# A minibinder on the loops of a putative oxidoreductase

The surface covered by this 75-residue minibinder belongs to a putative oxidoreductase from Pseudomonadota. It consists mostly of loops, which display aromatic and aliphatic side chains alongside several arginines.

Target sequence: MIRLTRRQFGKATAATTAALALFGTKAIAEPSSIQYVKFPDGSHAPALGQGTFRLAEGRRPAEQEESALKTGIALGMTLLDTAEMYGDGSAEAMIGRVIAGERKNVYLVSKVLPYHATAQGIRKACNASLSRMGTQYLDLFLLHWRDSSTDLKEVVNTFEELRQSGQIRRWGVSNFEISDLEELFAIPGGEQCVTNQVRYSLMDRNIEQDLIPWCEKHGLPIMAYSPLGKGSLLKNDTLISVATRLKCTPAAVAIAWTMRNGETISIPSAGSSEHVKENAKALSLKLTIDDLRELDKAFPI

Starting binder: MTKEEKEEELLKDLRGLMSIVAFQIEMLELDKGSPYSTEKDIKMDQKDIEELEEEAEELYEESGGKLPLSTFKSF

The two are predicted to dock like this:
Amino acid sequence: MIRLTRRQFGKATAATTAALALFGTKAIAEPSSIQYVKFPDGSHAPALGQGTFRLAEGRRPAEQEESALKTGIALGMTLLDTAEMYGDGSAEAMIGRVIAGERKNVYLVSKVLPYHATAQGIRKACNASLSRMGTQYLDLFLLHWRDSSTDLKEVVNTFEELRQSGQIRRWGVSNFEISDLEELFAIPGGEQCVTNQVRYSLMDRNIEQDLIPWCEKHGLPIMAYSPLGKGSLLKNDTLISVATRLKCTPAAVAIAWTMRNGETISIPSAGSSEHVKENAKALSLKLTIDDLRELDKAFPI
Amino acid sequence: MTKEEKEEELLKDLRGLMSIVAFQIEMLELDKGSPYSTEKDIKMDQKDIEELEEEAEELYEESGGKLPLSTFKSF
């Protein structure tokens, strides 16, 4: 039933007036805007956020970078993704200045390093992040990655302690492979993990073969970091052609592509209001089936 | 703290630092050629990596020239 028109579909499902009204309103997809992604805990997170890697390191005037973050918040990019590692805490401190008096309008994500991932280390890292950002809670706290020294049982138990105390609303992981996720979910409390943040872009599609299907089966949304890929991505002729046809930018197309199924949060970084505005166009962008086929040809798995 | 415990902590710190360096190198490669990055940004990325590598060399020499045997994260 791939080619039914809206009217024909409505007639096919209209067994009663009440059934048509219900299915009609739910069967009509939102006209283009994927604004939120649902987490396994029933909560919702903004589908397009702002990465903060390399911010607050003196690359640009601090006020320019802060203005860019505020511009993104005003445009609906209200998820801020940071980490204790970013600028050795300076990115978090900048976020603290940006969100002062506006904490409720922001979905705040930070991360703990695996080398701090003992019970006491996680408590210390979480408290330091809360202090640098001038807040009493994080919306989402991630283990940034794991290595062979990481005790996931200790991580889960400590994250659950922080969640029950209200210092974090929920937690997840980053850079986890399927075997890591299987180990995690075998730990009591591990089922509280709400996301895995991983590298994903038109140039980094390998996770579509195994990790994404695994995550979909387990109801685990991903967060896509580096959705703009390597610098050569935005210069690709096919991506530029699609963007020109849609009267937007290659960046907006690349970001919208990562978000296309409604279950991926995308977190592009930008240090200027201009680039943030270009990225924000992804929120209203609609890729057609033909657009997706064209991109699949140019960027095979 | 015993000498053995100090050595283990030092090698853990070195492995952690080497993983951060690997992350920074991967992010440098993403920045190269990006219209969102300037040549100044690339030079700052390189300088940050050099400073971390110098710190890793100091820990390596303090460890007596031992390297951690466990794998560190690839990005």
């Amino acid at each position: 039933m791939i080619r039914l028109t809206r009217r024909q579909f409505g007639k096919a499902t209209a067994a009663t007036t009440a059934a048509l009204a219900l299915f009609g309103t739910k069967a009509i997809a939102e006209p283009s805007s994927i604004q939120y992604v649902k987490f396994p805990d029933g909560s919702h997170a903004p589908a397009l956020g702002q990465g903060t890697f390399r911010l607050a390191e003196g690359r640009r005037p601090a006020e320019q970078e802060e203005s860019a973050l505020k511009t993104g918040i005003a445009l609906g990019m209200t998820l801020l993704d940071t980490a204790e590692m970013y600028g050795d805490g300076s990115a978090e401190a900048m976020i603290g200045r940006v969100i002062a008096g506006e904490r409720k309008n922001v979905y705040l994500v930070s991360k703990v390093l695996p080398y701090h991932a003992t019970a006491q280390g996680i408590r210390k890292a979480c408290n330091a992040s809360l202090s640098r950002m001038g807040t009493q809670y994080l919306d989402l706290f991630l283990l940034h990655w794991r290595d062979s020294s990481t005790d996931l049982k200790e991580v889960v138990n400590t994250f659950e302690e922080l969640r029950q105390s209200g210092q974090i609303r929920r937690w997840g992981v980053s850079n986890f492979e399927i075997s890591d996720l299987e180990e995690l979910f075998a730990i009591p409390g591990g089922e509280q993990c709400v996301t895995n943040q991983v590298r994903y872009s038109l140039m980094d599609r390998n996770i579509e073969q195994d990790l994404i299907p695994w995550c979909e089966k387990h109801g685990l949304p991903i967060m896509a970091y580096s959705p703009l890929g390597k610098g050569s991505l935005l210069k690709n002729d096919t991506l530029i052609s699609v963007a020109t046809r849609l009267k937007c930018t290659p960046a907006a197309v690349a970001i919208a592509w990562t978000m296309r199924n409604g279950e991926t949060i995308s977190i592009p970084s930008a240090g200027s209001s201009e680039h943030v505005k270009e990225n924000a166009k992804a929120l209203s962008l609609k890729l057609t089936i033909d657009d997706l086929r064209e991109l699949d040809k140019a960027f095979p798995i | 703290m015993t000498k053995e415990e100090k050595e283990e902590e030092l090698l853990k710190d070195l492995r952690g630092l080497m993983s951060i360096v690997a992350f920074q190198i991967e992010m440098l490669e993403l920045d190269k050629g990006s219209p969102y990055s300037t040549e100044k940004d690339i030079k700052m990325d390189q300088k940050d990596i050099e400073e971390l590598e110098e710190e890793a060399e100091e820990l390596y020499e303090e460890s007596g020239g031992k390297l951690p045997l466990s794998t560190f994260k690839s990005f």

Every structure and outcome here reflects a computational prediction of the interface rather than a laboratory measurement. Mutations always refer to the binder, and each variant is made from the working design, the best so far.

## The binder's central loop and its flanks

The first variant combines p.Gly33Ala and p.Phe75Tyr. Gly33, in the loop after helix 1, grazes target Gly231 and Lys235, while terminal Phe75 rests on target Trp145 and Asn175. The predicted effect on binding is strongly detrimental. No reliable pose emerges, and neither mutation can be singled out.

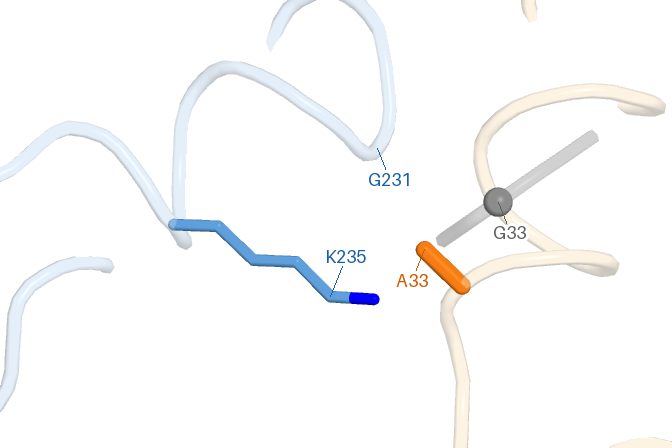
The p.Gly33Ala site near target Gly231 and Lys235, with the old residue gray, the new orange and the target blue. Only one of the repeated predictions is pictured each time, with dashes for its possible hydrogen bonds; the text follows the consensus of the predictions, so the two can differ.

Next come p.Asp31Glu, where helix 1 just brushes target Arg54, and p.Gln46Lys, at a helix 2 position without lasting contact. With these, the binder is predicted to bind more tightly, and both enter the working design. Glu31 forms a salt bridge with Arg54, perhaps through its longer reach, and the nearby binder backbone gains hydrogen bonds to target Gly231 and Lys235. Lys46 finds no partner but could contribute indirectly.

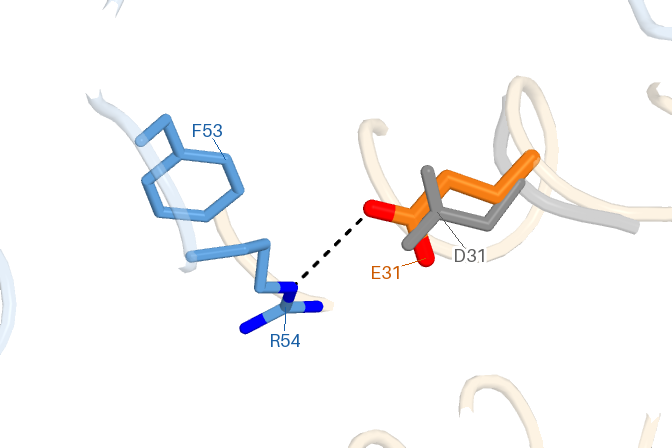
The p.Asp31Glu site with target Phe53 and Arg54.

The mutation p.Glu57Phe alters a noncontacting position in helix 2, while p.Lys73Met replaces a helix 3 lysine that lies against target Trp145 and hydrogen-bonds to the Asn175 backbone. Once both are present, affinity is expected to be lower. Neither new residue engages the target steadily, so losing the lysine's contacts is a plausible cause.

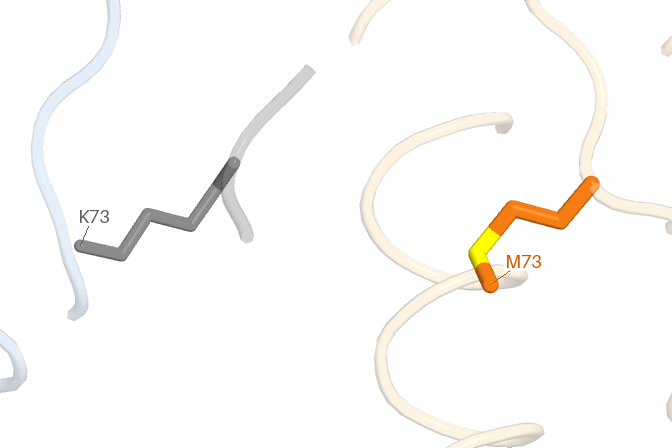
The p.Lys73Met site, with the old binder superimposed on the new pose and no target residue close enough to draw.

In helix 1, p.Ile20Leu changes a residue touching target Met85, and p.Ile25Trp one with no steady partner. The pair appears highly detrimental to modelled binding. Leu20 still meets Met85 and Trp25 remains unengaged, but the backbone hydrogen bonds to target Gly231 and Lys235 disappear, suggesting a less well seated loop.

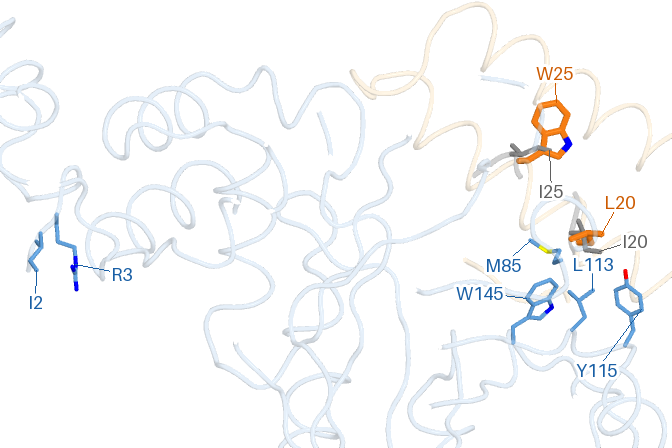
The p.Ile20Leu and p.Ile25Trp sites, with target residues including Met85, Leu113 and Trp145.

Within the loop, p.Ser34Leu accompanies p.Tyr36Arg. Ser34 skims target Gly231, whereas Tyr36 nestles among target Leu228, Leu234 and Ala270, hydrogen-bonding to Glu278, Asn279 and the His275 backbone. For the modelled complex, this is a sharply affinity-reducing change. There is no dependable pose to show which mutation is responsible.

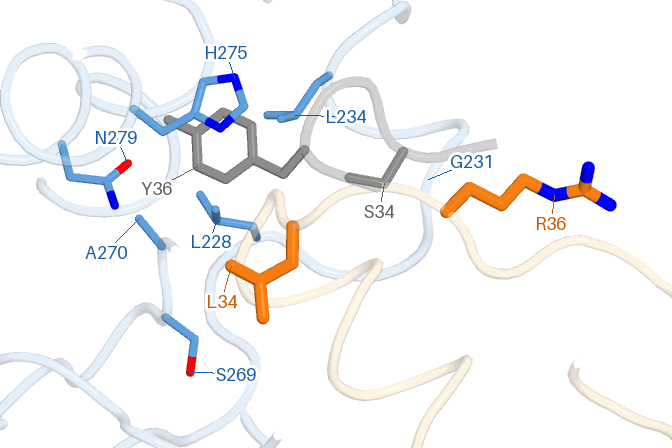
The p.Ser34Leu and p.Tyr36Arg variant overlaid on the earlier pose, near target Gly231, Leu234 and His275.

## Helix 1, the hydrophobic patch and neighboring sites

The pair p.Ser19Phe and p.Ser34Ala replaces one serine lying against target Trp145 and another grazing target Gly231. Its computed effect on binding is detrimental. Phe19 additionally reaches target Pro114, but the pose shifts and the backbone bonds to target Gly231 and Lys235 are lost. The bulky ring may displace the helix.

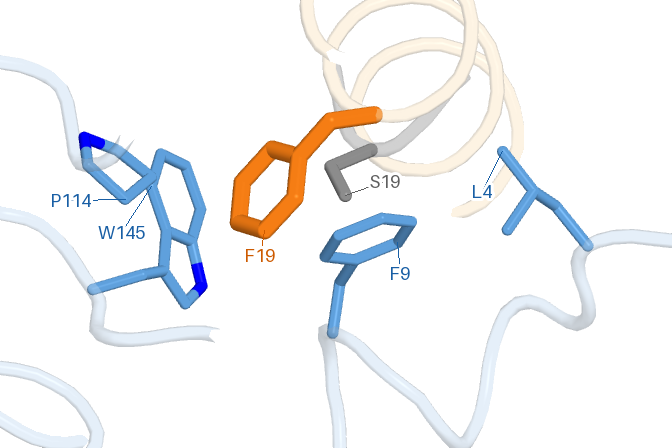
The p.Ser19Phe site, with target residues including Pro114 and Trp145.

Another variant joins p.Met18Trp, at a noncontacting position, to p.Asp41Ile, where helix 2 forms a salt bridge with target Arg60. With both, the binder is predicted to bind much less tightly. It cannot be placed with confidence; removing the arginine's charge partner is one possible reason.

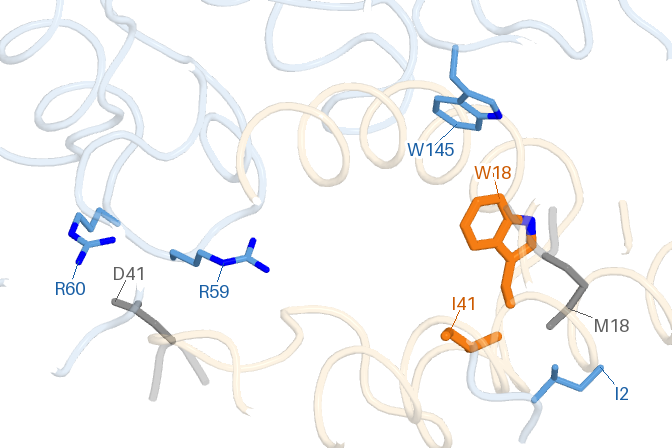
The p.Met18Trp and p.Asp41Ile variant overlaid on the earlier pose, near target Arg59, Arg60 and Trp145.

The mutation p.Phe23Met replaces a ring packed against target Phe53 and Met85, while p.Ser74Thr alters an unengaged tail residue. Once these are in the sequence, expected affinity is lower. Met23 keeps only Met85 and Thr74 gains nothing, suggesting that the contact between aromatic rings is valuable.

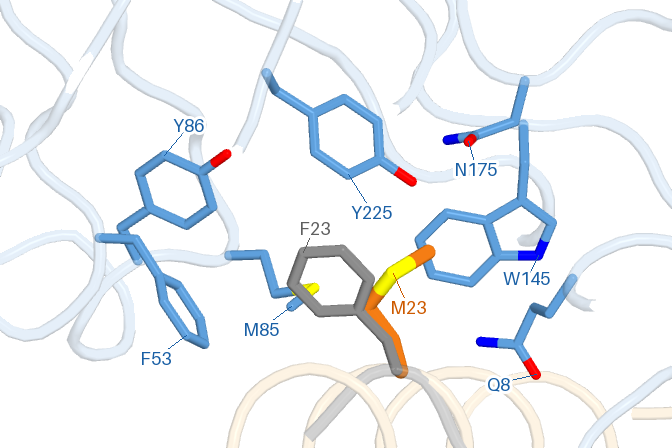
The p.Phe23Met site, with target residues including Phe53, Met85 and Tyr225.

Together, p.Tyr36His and p.Lys73Asp change the loop tyrosine beside target Leu234 and His275 and the lysine on target Trp145. They appear severely detrimental to predicted binding. No trustworthy pose results, possibly because two separate attachment points are disturbed at once.

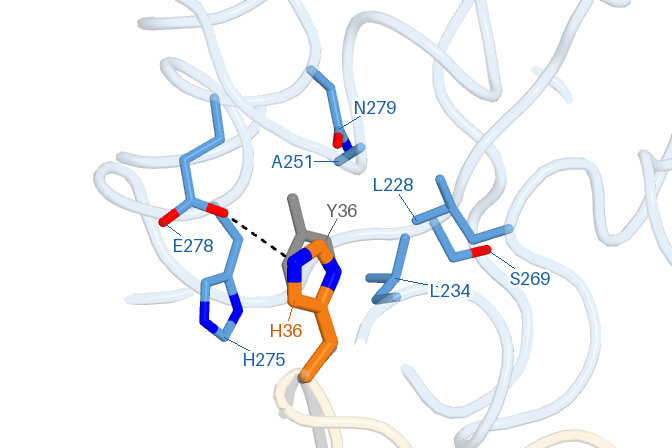
The p.Tyr36His site, with target residues including Leu234, His275 and Glu278.

The mutation p.Ile20Leu returns at the contact with target Met85, now alongside p.Phe72Leu, at a helix 3 position lacking a steady partner. This is computed to be a strongly affinity-reducing change, with no reliable pose. Both Leu20 variants fare badly, hinting that isoleucine's branching suits this site, although neither isolates it.

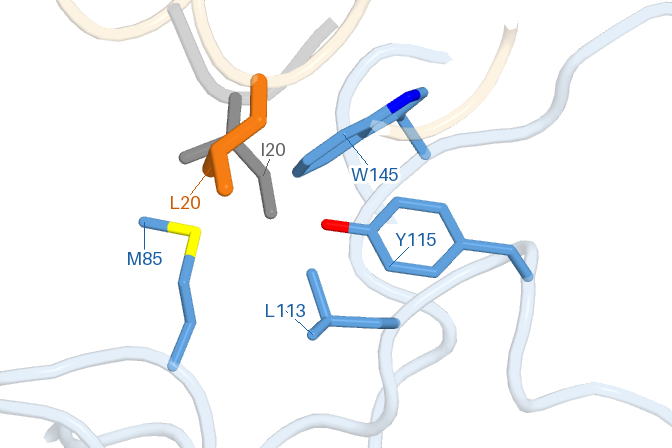
The p.Ile20Leu site with target Met85, Leu113, Tyr115 and Trp145.

## Charged sites around the end of helix 1

The mutation p.Ala22Val enlarges a noncontacting helix 1 residue, and p.Glu31Asp shortens the acid paired with target Arg54. Their predicted effect on binding is strongly detrimental. Asp31 retains the salt bridge and Val22 makes no steady contact, yet binder Gln24 and Tyr36 lose hydrogen bonds to target Arg54 and His275, respectively. Valine, which suits helices less well than alanine, may act indirectly.

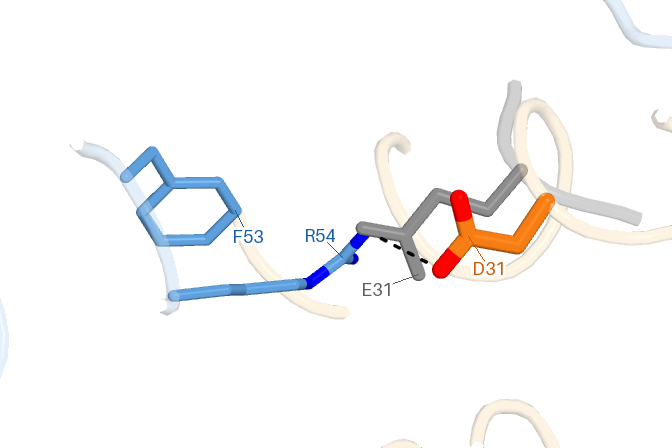
The p.Glu31Asp site with target Phe53 and Arg54.

Next, p.Glu31Asp is combined with p.Tyr36Arg, changing the partner of target Arg54 and the ring among target Leu228, Leu234 and His275. With these, the modelled binder holds more tightly, and both join the working design. Asp31 keeps its bridge. Arg36 gives up target Leu228 and Ala270 but preserves hydrogen bonds to His275 and Asn279 and forms a salt bridge with Glu278, a plausible source of the gain. The earlier setbacks with these mutations now point toward their companions, p.Ser34Leu and p.Ala22Val, though context may also matter.

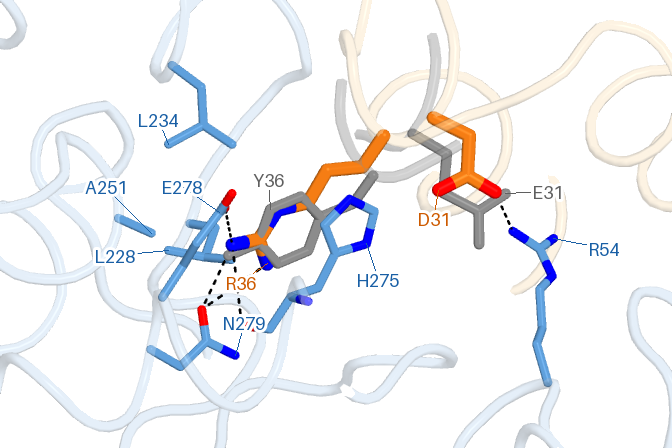
The p.Glu31Asp and p.Tyr36Arg sites, with target residues including Arg54, His275 and Glu278.

Along helix 1, p.Asp13Glu changes a residue grazing target Tyr115, and p.Leu30Arg one that lies against target Lys230 and shares a backbone hydrogen bond with Gly231. Once both are present, predicted affinity is higher, and they are carried forward. Glu13 remains peripheral. Arg30 keeps the leucine's contacts and adds a salt bridge to target Asp204 and a hydrogen bond to the Gly229 backbone. These gains may be partly offset, since it approaches the target's positive Arg199 and Lys230, and binder Glu26 loses its bridge to Arg199.

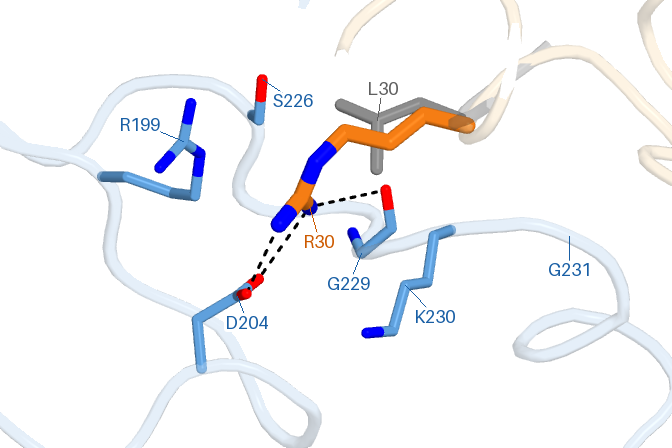
The p.Leu30Arg site, with target residues including Arg199, Asp204 and Lys230.

The pair p.Glu13Leu and p.Gly33Ser alters the light contact with target Tyr115 and the glycine whose backbone bonds to target Lys235. It appears highly detrimental to computed binding. Leu13 settles against Tyr115, but Ser33 loses the Lys235 bond and the pose shifts. As with p.Gly33Ala, a side chain may hinder a turn that favors glycine, though neither mutation is tested alone.

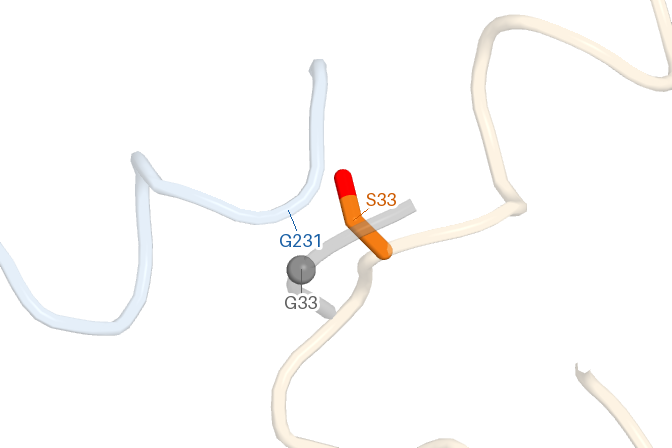
The p.Gly33Ser site with target Gly231.

## Facing the target's arginines

The mutation p.Ile20Asp replaces a side chain resting on target Met85 and Trp145, while p.Asp41Trp removes the partner of target Arg60. For the modelled complex, this is a greatly affinity-reducing change. The binder adopts a different pose, with Asp20 bridging to target Arg54 and Arg59 and Trp41 against target Arg199 and Asp204. Exchanging hydrophobic and charged character probably mismatches both original sites.

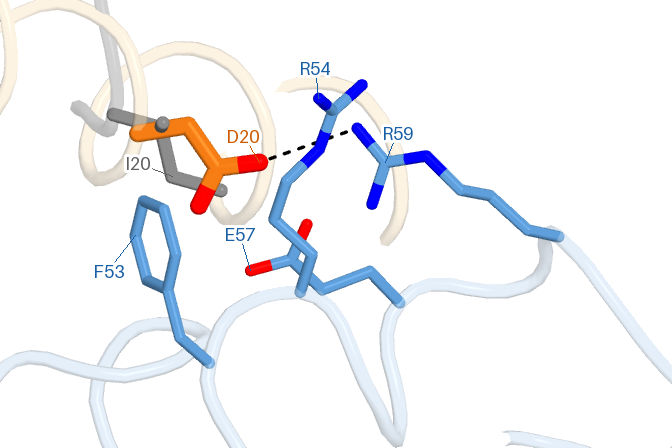
The p.Ile20Asp site near target Phe53, Arg54, Glu57 and Arg59, with the old binder superimposed on the new pose.

The reversion p.Arg30Leu removes the partner of target Asp204, and p.Glu62Ala changes a noncontacting helix 2 residue. The predicted effect is about neutral, and the working design stands. Leu30 retains target Lys230 and Gly231, while binder Glu26 regains its bridge to target Arg199, perhaps compensating. This cautions against crediting the earlier gain to Arg30 alone.

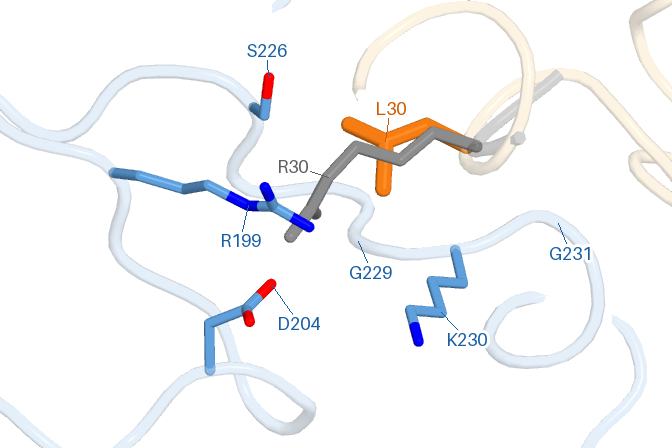
The p.Arg30Leu site, with target residues including Arg199, Lys230 and Gly231.

The mutations p.Arg15Ser and p.Arg30Asp replace arginines that contact target Asp147 and Asp204, respectively. With both, the binder is expected to bind about as tightly, and neither is adopted. Ser15 scarcely reaches Asp147, while binder Asp30 and Glu26 both pair with target Arg199. The backbone bond to target Gly231 persists with leucine, arginine or aspartate, which may explain the tolerance at position 30.

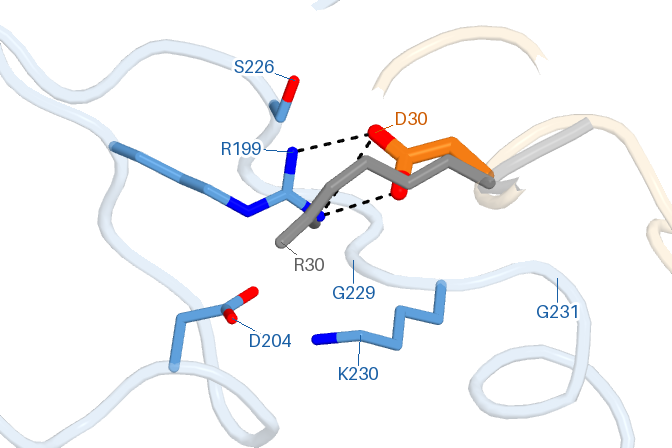
The p.Arg30Asp site, with target residues including Arg199, Asp204 and Gly231.

## The interface as a whole

The best design differs from the start by p.Asp13Glu, p.Leu30Arg, p.Tyr36Arg and p.Gln46Lys. Its predicted binding is far better, and its interface is modelled with confidence.

Final binder: MTKEEKEEELLKELRGLMSIVAFQIEMLERDKGSPRSTEKDIKMDKKDIEELEEEAEELYEESGGKLPLSTFKSF

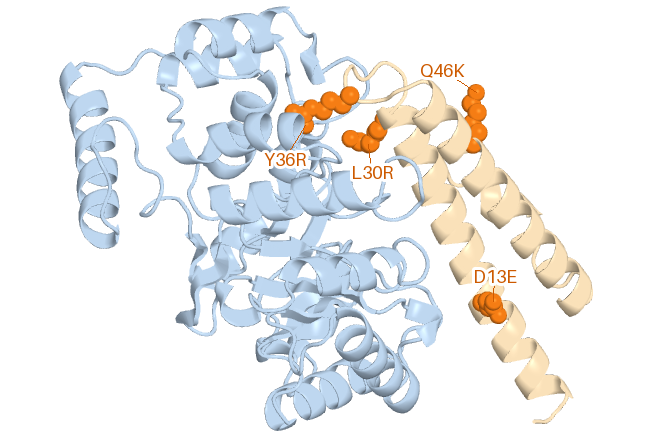
The final complex, with the target pale blue, the binder pale orange and side chains that differ from the start as orange spheres.

The predictions favor a hydrophobic face on helix 1, with binder Ile20, an aromatic Phe23 and Met27 covering target Phe53, Met85 and Trp145. Binder acids at 31, 41, 45 and 48 complement target Arg54, Arg59 and Arg60, supported by a hydrogen bond from binder Gln24. In the binder's loop, they favor glycine at 33 and an arginine at 36 that reaches target Glu278, while position 30 accepts quite different side chains.

Because mutations come in pairs, the cautions are inferences. The predictions disfavor added bulk at binder positions 19, 22, 33 and 34, and replacement of Ile20, Phe23, Asp41 or Lys73. A new local contact seems a poor trade when it moves the binder and costs backbone hydrogen bonds to target Gly231 or Lys235.